Student: The target is a bacterial metallothionein: MDNIELESELTCPECGHQVVETMPVDRCQFYYECEGCGALLRPKPGDCCVFCSFGTVPCPPIQQARAEGREGGCCS

The starting design is an antibody Fv: VH: QVQLVQSGAEVKKPGASVKVSCKAFGYIFTWYVMHWVRQAPGQGLEWVGWIDPRGGLTNYAQKFQGRVTMTRDTSISTAYMELSRLRSDDTAVYYCAREDGDEVYNYAMGYWGQGTMVTVSS VL: DIQMTQSPSSVSASVGDRVTIACRASQSIRNYLNWYQQRPGKAPQLLIYAASTLESGVPSRFSGSGSGTDFTLTINSLQPEDFATYYCQQSSSLRATFGGGTKLEIK

Structure prediction before any mutation:
Amino acid sequence: MDNIELESELTCPECGHQVVETMPVDRCQFYYECEGCGALLRPKPGDCCVFCSFGTVPCPPIQQARAEGREGGCCS
Amino acid sequence: QVQLVQSGAEVKKPGASVKVSCKAFGYIFTWYVMHWVRQAPGQGLEWVGWIDPRGGLTNYAQKFQGRVTMTRDTSISTAYMELSRLRSDDTAVYYCAREDGDEVYNYAMGYWGQGTMVTVSS
Amino acid sequence: DIQMTQSPSSVSASVGDRVTIACRASQSIRNYLNWYQQRPGKAPQLLIYAASTLESGVPSRFSGSGSGTDFTLTINSLQPEDFATYYCQQSSSLRATFGGGTKLEIK
């Protein structure tokens, strides 16, 4: 699947800090410590990873599932 | 109405294992983390761990690492906690509790099961 | 792990009294602090999350305050159903921890 985006810009819902991260290709990232304020981010209900909740691009496993026509379930 | 229904009371001998179930109703089971919390008779609440039912990711309190295993069956919206090599001081009521997560700062345990009494005695 | 210290461990009070219960974290937990009520023989119930936000259905006589490391639960005009044990709990880290509890008894 050559159309998978590996970079996503996270926006902290607490402080608004933005950072571009390279996402894991083979797993969903469950938590992230904000570099701006130290808040511990976890996915919103219904999302499988922090990038799905707070990023500009969902995590690679979700992108792959959608590209293959599967419903937007969480990783694994 | 969110509801968590746990399996019935268990009596075990030292050295045995116990597996407690927690069936979820009234919400999308895979959307929320499930905690397990225990309370020995006359004692306070003690966090055992959590499971994220989406992918099965777990995190356990250090004192239970190596003895506890949390699993789930998403097809029946049920979480499980198994505690092995039981000792008398594992006697407690074991609760499942669903974590909220609808907003930042709200990771409280908003919904609790009725509790499962596990008694470990010779 | 983040240690949570509650004080007092017990308190005796009468219906109509005002009671305060303190909770201290071993490091800053911002406002990731939750309060639970547990009546005898029952499962805990969430009262307050995010340090000061009342859970739906909780009477307004309950209030929470604090941020960082020091937090307070206040019960104004105690009612008979408020005699219970109260726990604070931090959700700042992925490993939750509870305070030791405060038992509120009828005088």

How does it sit?

Tutor: The structures and binding effects are all predictions and may be mistaken. Numbering is sequential along each chain; I label antibody residues heavy or light, and all others are the target's.

Heavy V33, W50, D52 and L57 gather around F30, while heavy W31, Y32 and R54 meet the loop from P45 to C48. R42 forms a salt bridge with heavy E99, E14 engages heavy Y105 and light R30, and light L94 rests on Y31 and L40.

Student: Heavy Y32 touches P45, heavy D52 touches F30, and light S93 grazes L40. Suppose the first step introduces heavy Y32N, heavy D52G and light S93R. What happens to binding?

Tutor: Probably little change, so the start remains our baseline. The new residues make only glancing contacts, perhaps offset by heavy P53 settling against F30 and S76.

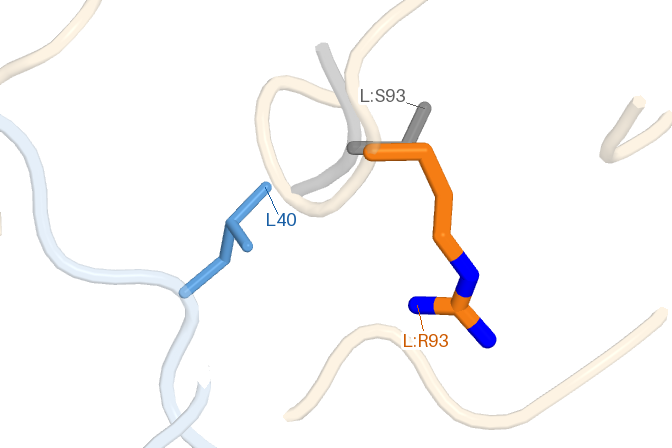
Light S93R near target L40, with the old side chain gray, the new one orange and target residues blue. These views use one predicted model apiece and draw its polar contacts as dashes; a bond that most other predictions lack is treated as absent in the text.

Student: Heavy Y107 lies against R42, and the light S91 backbone hydrogen-bonds to it. Is the variant with heavy Y107N and light S91D a poorer binder?

Tutor: Yes, it is predicted to be far poorer. No reliable pose emerges, so I can only infer that R42 may need a larger, less polar neighbor than asparagine.

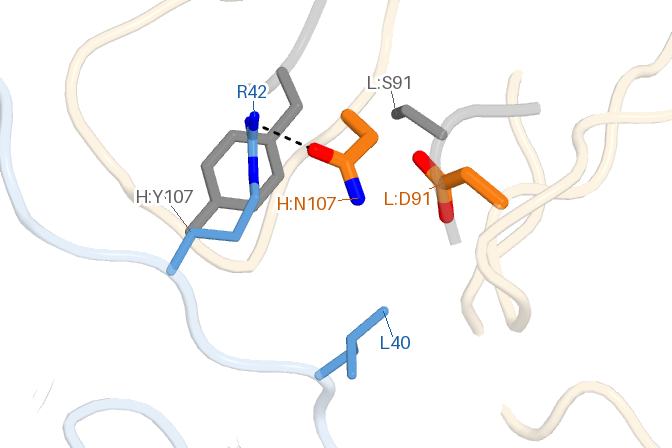
Heavy Y107N and light S91D beside target L40 and R42.

Student: Light R30 forms a salt bridge with E14 and bonds to the C37 backbone; heavy Y32 touches P45. Any binding benefit from light R30E with heavy Y32A?

Tutor: None. They are a large predicted liability, leaving the pose uncertain. Glutamate may repel E14, although trimming the tyrosine could contribute.

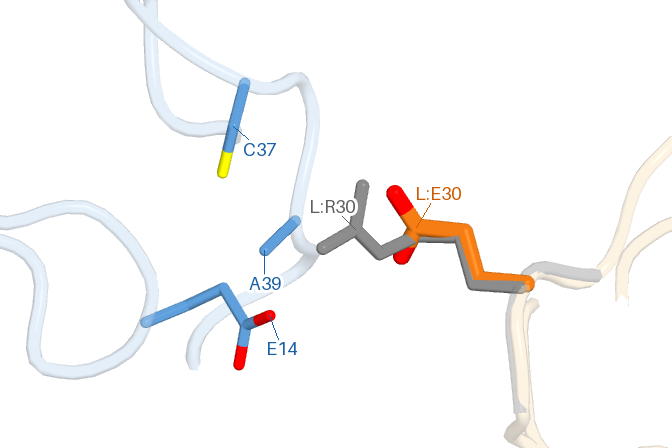
Light R30E, overlaid on the earlier design's pose, with target E14, C37 and A39.

Student: Heavy D52 touches F30, heavy R54 meets C48, C74 and the D47 backbone, and light L94 touches Y31 and L40. Do heavy D52N, heavy R54M and light L94I reduce binding?

Tutor: No, they increase predicted binding, and all three enter the baseline. Heavy N52 keeps F30, heavy M54 lies against G46 and C48, and light I94 keeps Y31, which heavy W50 now reaches too. Neutral side chains may suit this aromatic and cysteine-bearing patch, but no single mutation can take the credit.

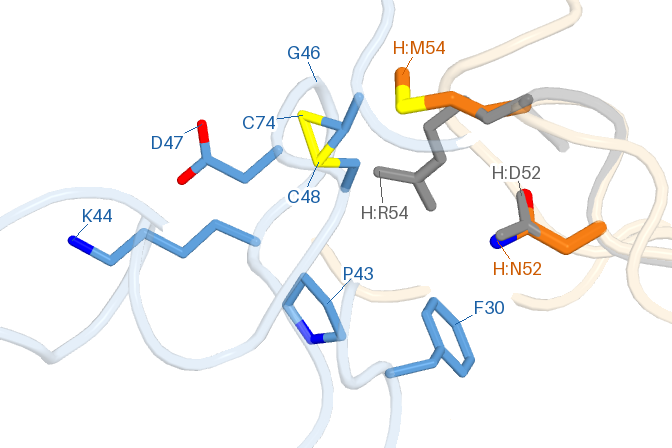
Heavy R54M and D52N near target F30, G46, D47, C48 and C74.

Student: Heavy V104 touches E14, and heavy Y107 touches R42. Suppose heavy V104P and Y107L come next. What happens?

Tutor: Binding likely improves greatly, and both join the baseline. The pose shifts: heavy P104 nestles against P13 and F54 and makes a backbone-to-backbone hydrogen bond with R42. Heavy L107 stays against R42, and the heavy W31 backbone gains a bond to it. Light R30 loses its salt bridge and light S91 its hydrogen bond. Proline's rigidity and leucine's smaller bulk may together seat the loop well enough to outweigh those losses.

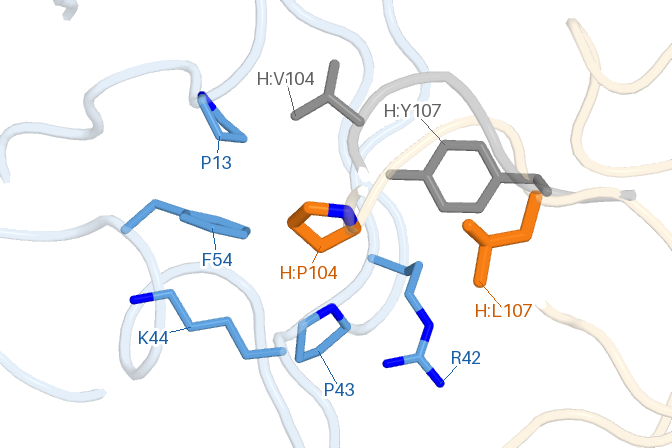
Heavy V104P and Y107L near target P13, R42 and F54, with the earlier binder overlaid on the variant's pose.

Student: Now heavy N52 touches F30, light R30 touches C37 and bonds to its backbone, and light Y32 touches A39. Do heavy N52Y, light R30N and light Y32I make a poorer binder?

Tutor: Yes, a much poorer one is expected. Heavy Y52 adds a bond to the D47 backbone and light N30 keeps the C37 bond, but light I32 only brushes L40. Heavy N106 also loses A39 and its backbone pairing with L40, which may be the greater cost.

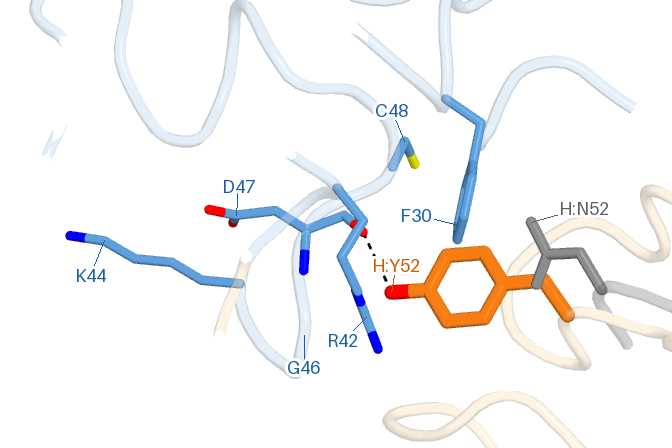
Heavy N52Y near target F30, D47 and C48.

Student: Heavy M54 contacts G46, C48 and C74, alongside heavy N52 on F30. Does reverting them, with heavy N52D and M54R, reduce binding?

Tutor: Yes, computed binding falls sharply. Heavy D52 still meets F30, but heavy R54 retains only C74. Since light I94 stays, this pair matters in its own right, plausibly because charges are costly to bury here.

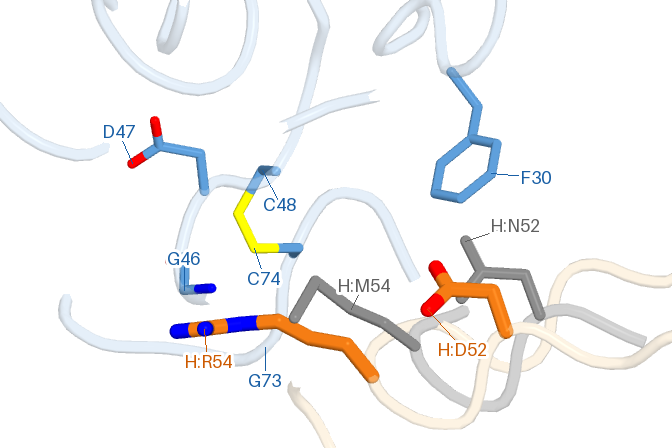
Heavy M54R and N52D near target F30, G46, C48 and C74.

Student: Heavy W31 covers P45 and G46 and bonds through its backbone to R42; heavy W50 touches Y31. What would heavy W31L and W50S do?

Tutor: Binding would probably weaken greatly. Heavy L31 keeps only P45, heavy S50 scarcely reaches Y31, and heavy N106 loses its backbone pairing with L40. One or both large rings may brace the wider interface.

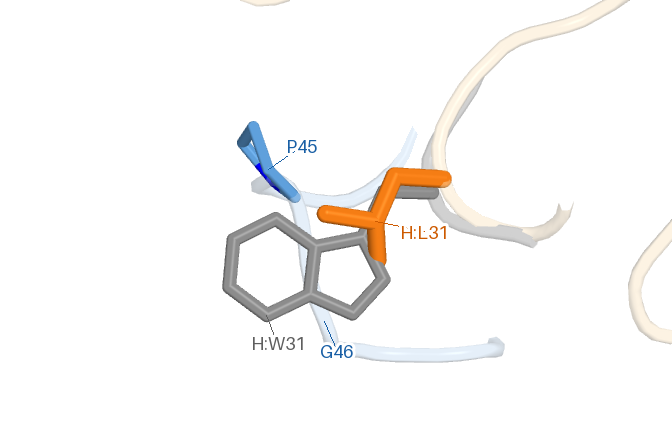
Heavy W31L beside target P45 and G46.

Student: Back to heavy N52 on F30 and light Y32 on A39. Is the variant with heavy N52Y and light Y32W a poorer binder?

Tutor: Yes, far poorer in the prediction. Yet heavy Y52 bonds to the D47 backbone, and light W32 to those of C37 and G38. Heavy M54 loses C48, and heavy Y105 loses P13 and A39, so the bigger rings may gain their contacts by displacing useful neighbors.

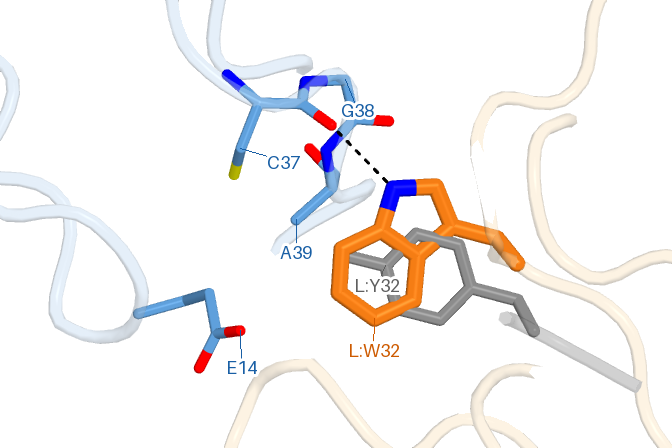
Light Y32W near target E14, C37, G38 and A39.

Student: Heavy V33 touches F30, heavy P104 engages P13, F54 and R42, and light S92 skims L40. Any benefit from heavy V33E, heavy P104Y and light S92L?

Tutor: None. This step is a severe predicted liability, with no dependable pose to inspect. A charge beside F30 or a bulky ring in proline's place could each be disruptive.

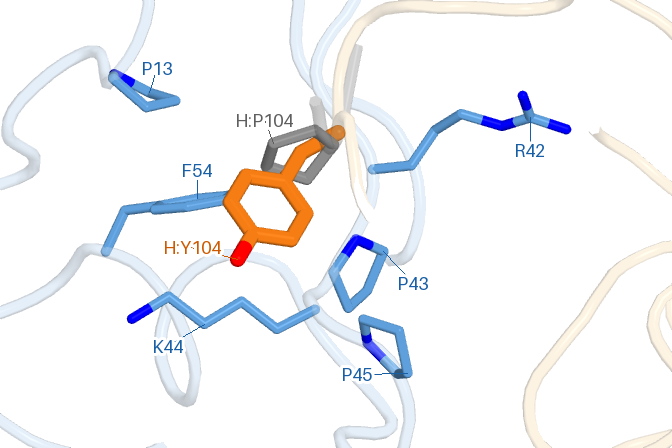
Heavy P104Y near target P13, R42 and F54.

Student: Heavy N106 touches A39 and L40 and hydrogen-bonds to the L40 backbone. Light I94 touches Y31 and L40. Do heavy N106V and light I94L reduce binding?

Tutor: Yes, modelled binding drops steeply. Light L94 keeps the same partners, but heavy V106 has no lasting contact. Valine's side chain cannot hydrogen-bond, making it the likelier culprit, though it isn't tested alone.

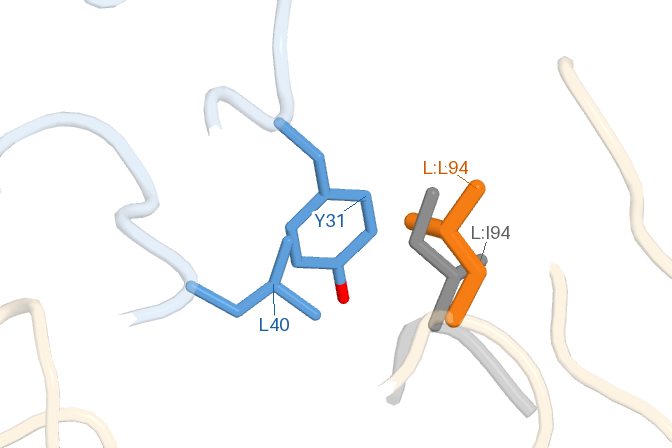
Light I94L beside target Y31 and L40.

Student: With heavy V33 on F30 and heavy N106 on A39 and L40, suppose heavy V33P accompanies heavy N106V. What happens?

Tutor: Binding probably becomes much weaker. Heavy P33 still meets F30, but heavy V106 again disengages and heavy Y105 loses A39. That suggests the loop is slipping off the target's strand.

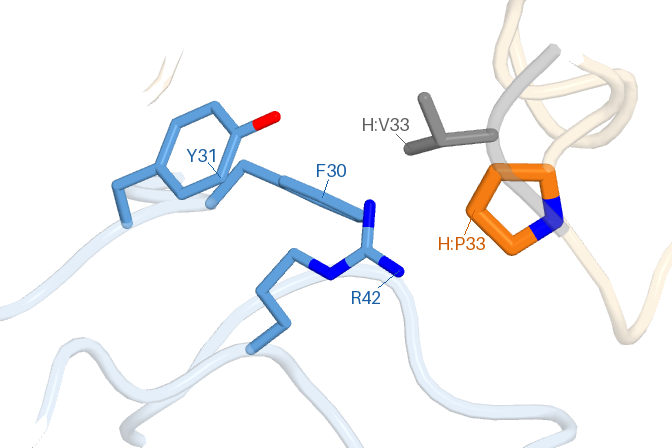
Heavy V33P near target F30, Y31 and R42.

Student: Heavy Y105 touches P13, E14, A39 and L41 and hydrogen-bonds to E14, while heavy N106 holds A39 and L40. Do heavy Y105F and N106D give a poorer binder?

Tutor: Yes, by a wide predicted margin. Heavy F105 loses A39 and the E14 bond, and heavy D106 makes no stable contact. Both mutations preserve rough shape but remove a side-chain hydrogen-bond donor, which may explain it.

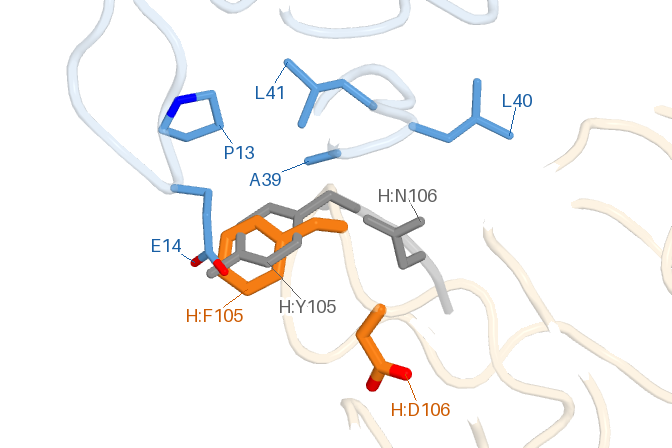
Heavy Y105F and N106D near target P13, E14, A39, L40 and L41.

Student: Heavy V33 meets F30, heavy L107 meets R42, and light I94 meets Y31 and L40. Any benefit from heavy V33P, heavy L107F and light I94L?

Tutor: None; the expected cost is large. Heavy F107 and light L94 keep their partners, but heavy P33 leaves F30, heavy W31 loses its R42 bond, and heavy Y105 and N106 lose A39. Together the mutations may unseat the heavy loops.

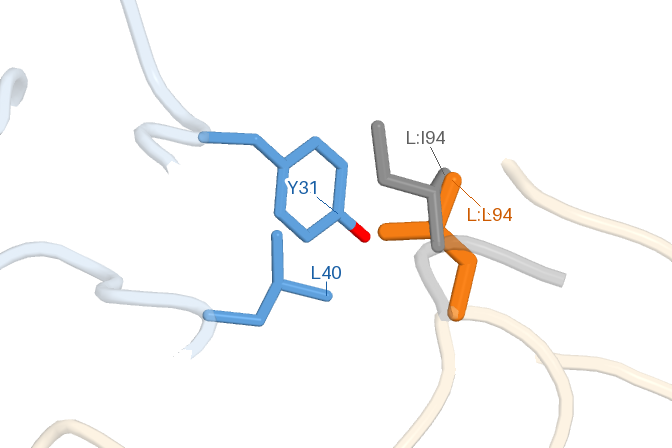
Light I94L with target Y31 and L40.

Student: Heavy P104 holds P13, F54 and R42, heavy N106 holds A39 and L40, and heavy L107 touches R42. Do heavy P104V, N106D and L107Y reduce binding?

Tutor: Yes, predicted binding is greatly reduced. Heavy V104 touches P13 and E14 but lacks F54 and the R42 bond, and heavy D106 lets go. Heavy Y107 and light S91 gain bonds to R42, apparently too little compensation.

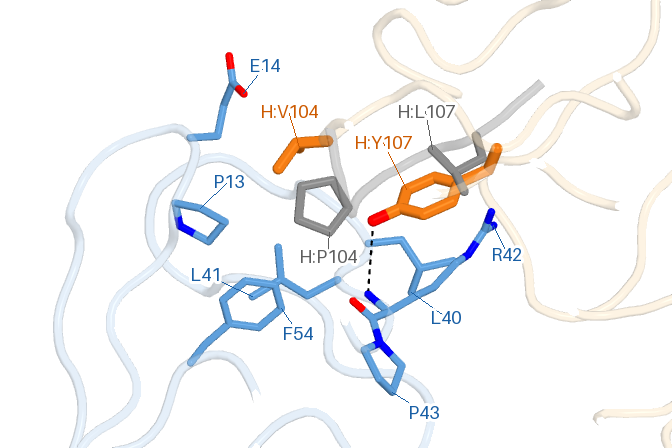
Heavy P104V and L107Y near target P13, E14, R42 and F54.

Student: Which design comes out best overall?

Tutor: The baseline from step five, carrying heavy D52N, R54M, V104P and Y107L with light L94I. It is predicted to bind far better than the start, with a confidently modelled interface.

Its sequence is: VH: QVQLVQSGAEVKKPGASVKVSCKAFGYIFTWYVMHWVRQAPGQGLEWVGWINPMGGLTNYAQKFQGRVTMTRDTSISTAYMELSRLRSDDTAVYYCAREDGDEPYNLAMGYWGQGTMVTVSS VL: DIQMTQSPSSVSASVGDRVTIACRASQSIRNYLNWYQQRPGKAPQLLIYAASTLESGVPSRFSGSGSGTDFTLTINSLQPEDFATYYCQQSSSIRATFGGGTKLEIK

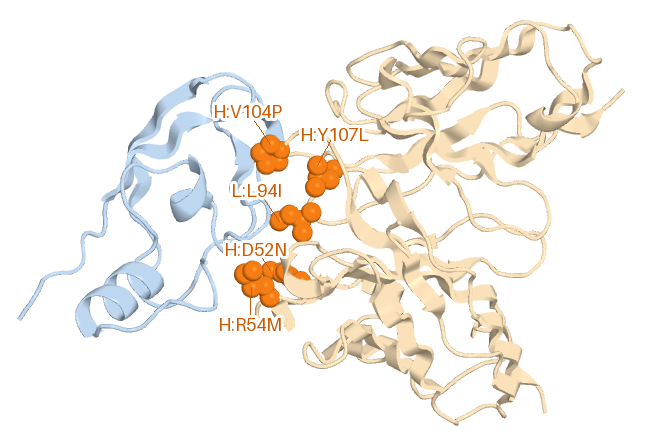
The whole final complex, with the target pale blue, the binder pale orange and side chains differing from the start as orange spheres.

Student: So what does this target want from a binder?

Tutor: The predictions favor a heavy CDR3 loop fitted closely along A39 to R42. That means proline at heavy 104 against P13 and F54, tyrosine at heavy 105 bonding to E14, asparagine at heavy 106 bonding to the L40 backbone, and leucine at heavy 107 against R42, whose charge heavy E99 balances.

Around that core they favor neutral heavy V33, N52 and M54 near F30 and C48, tryptophans at heavy 31 and 50, and light R30, Y32 and I94 against C37, A39 and Y31 respectively. Because the mutations come in groups, these individual preferences are inferences.

They disfavor combinations that put charge on the F30 and C48 patch, place an acid beside E14, remove the heavy loop's hydrogen-bond donors, or add bulky rings at the expense of neighboring contacts.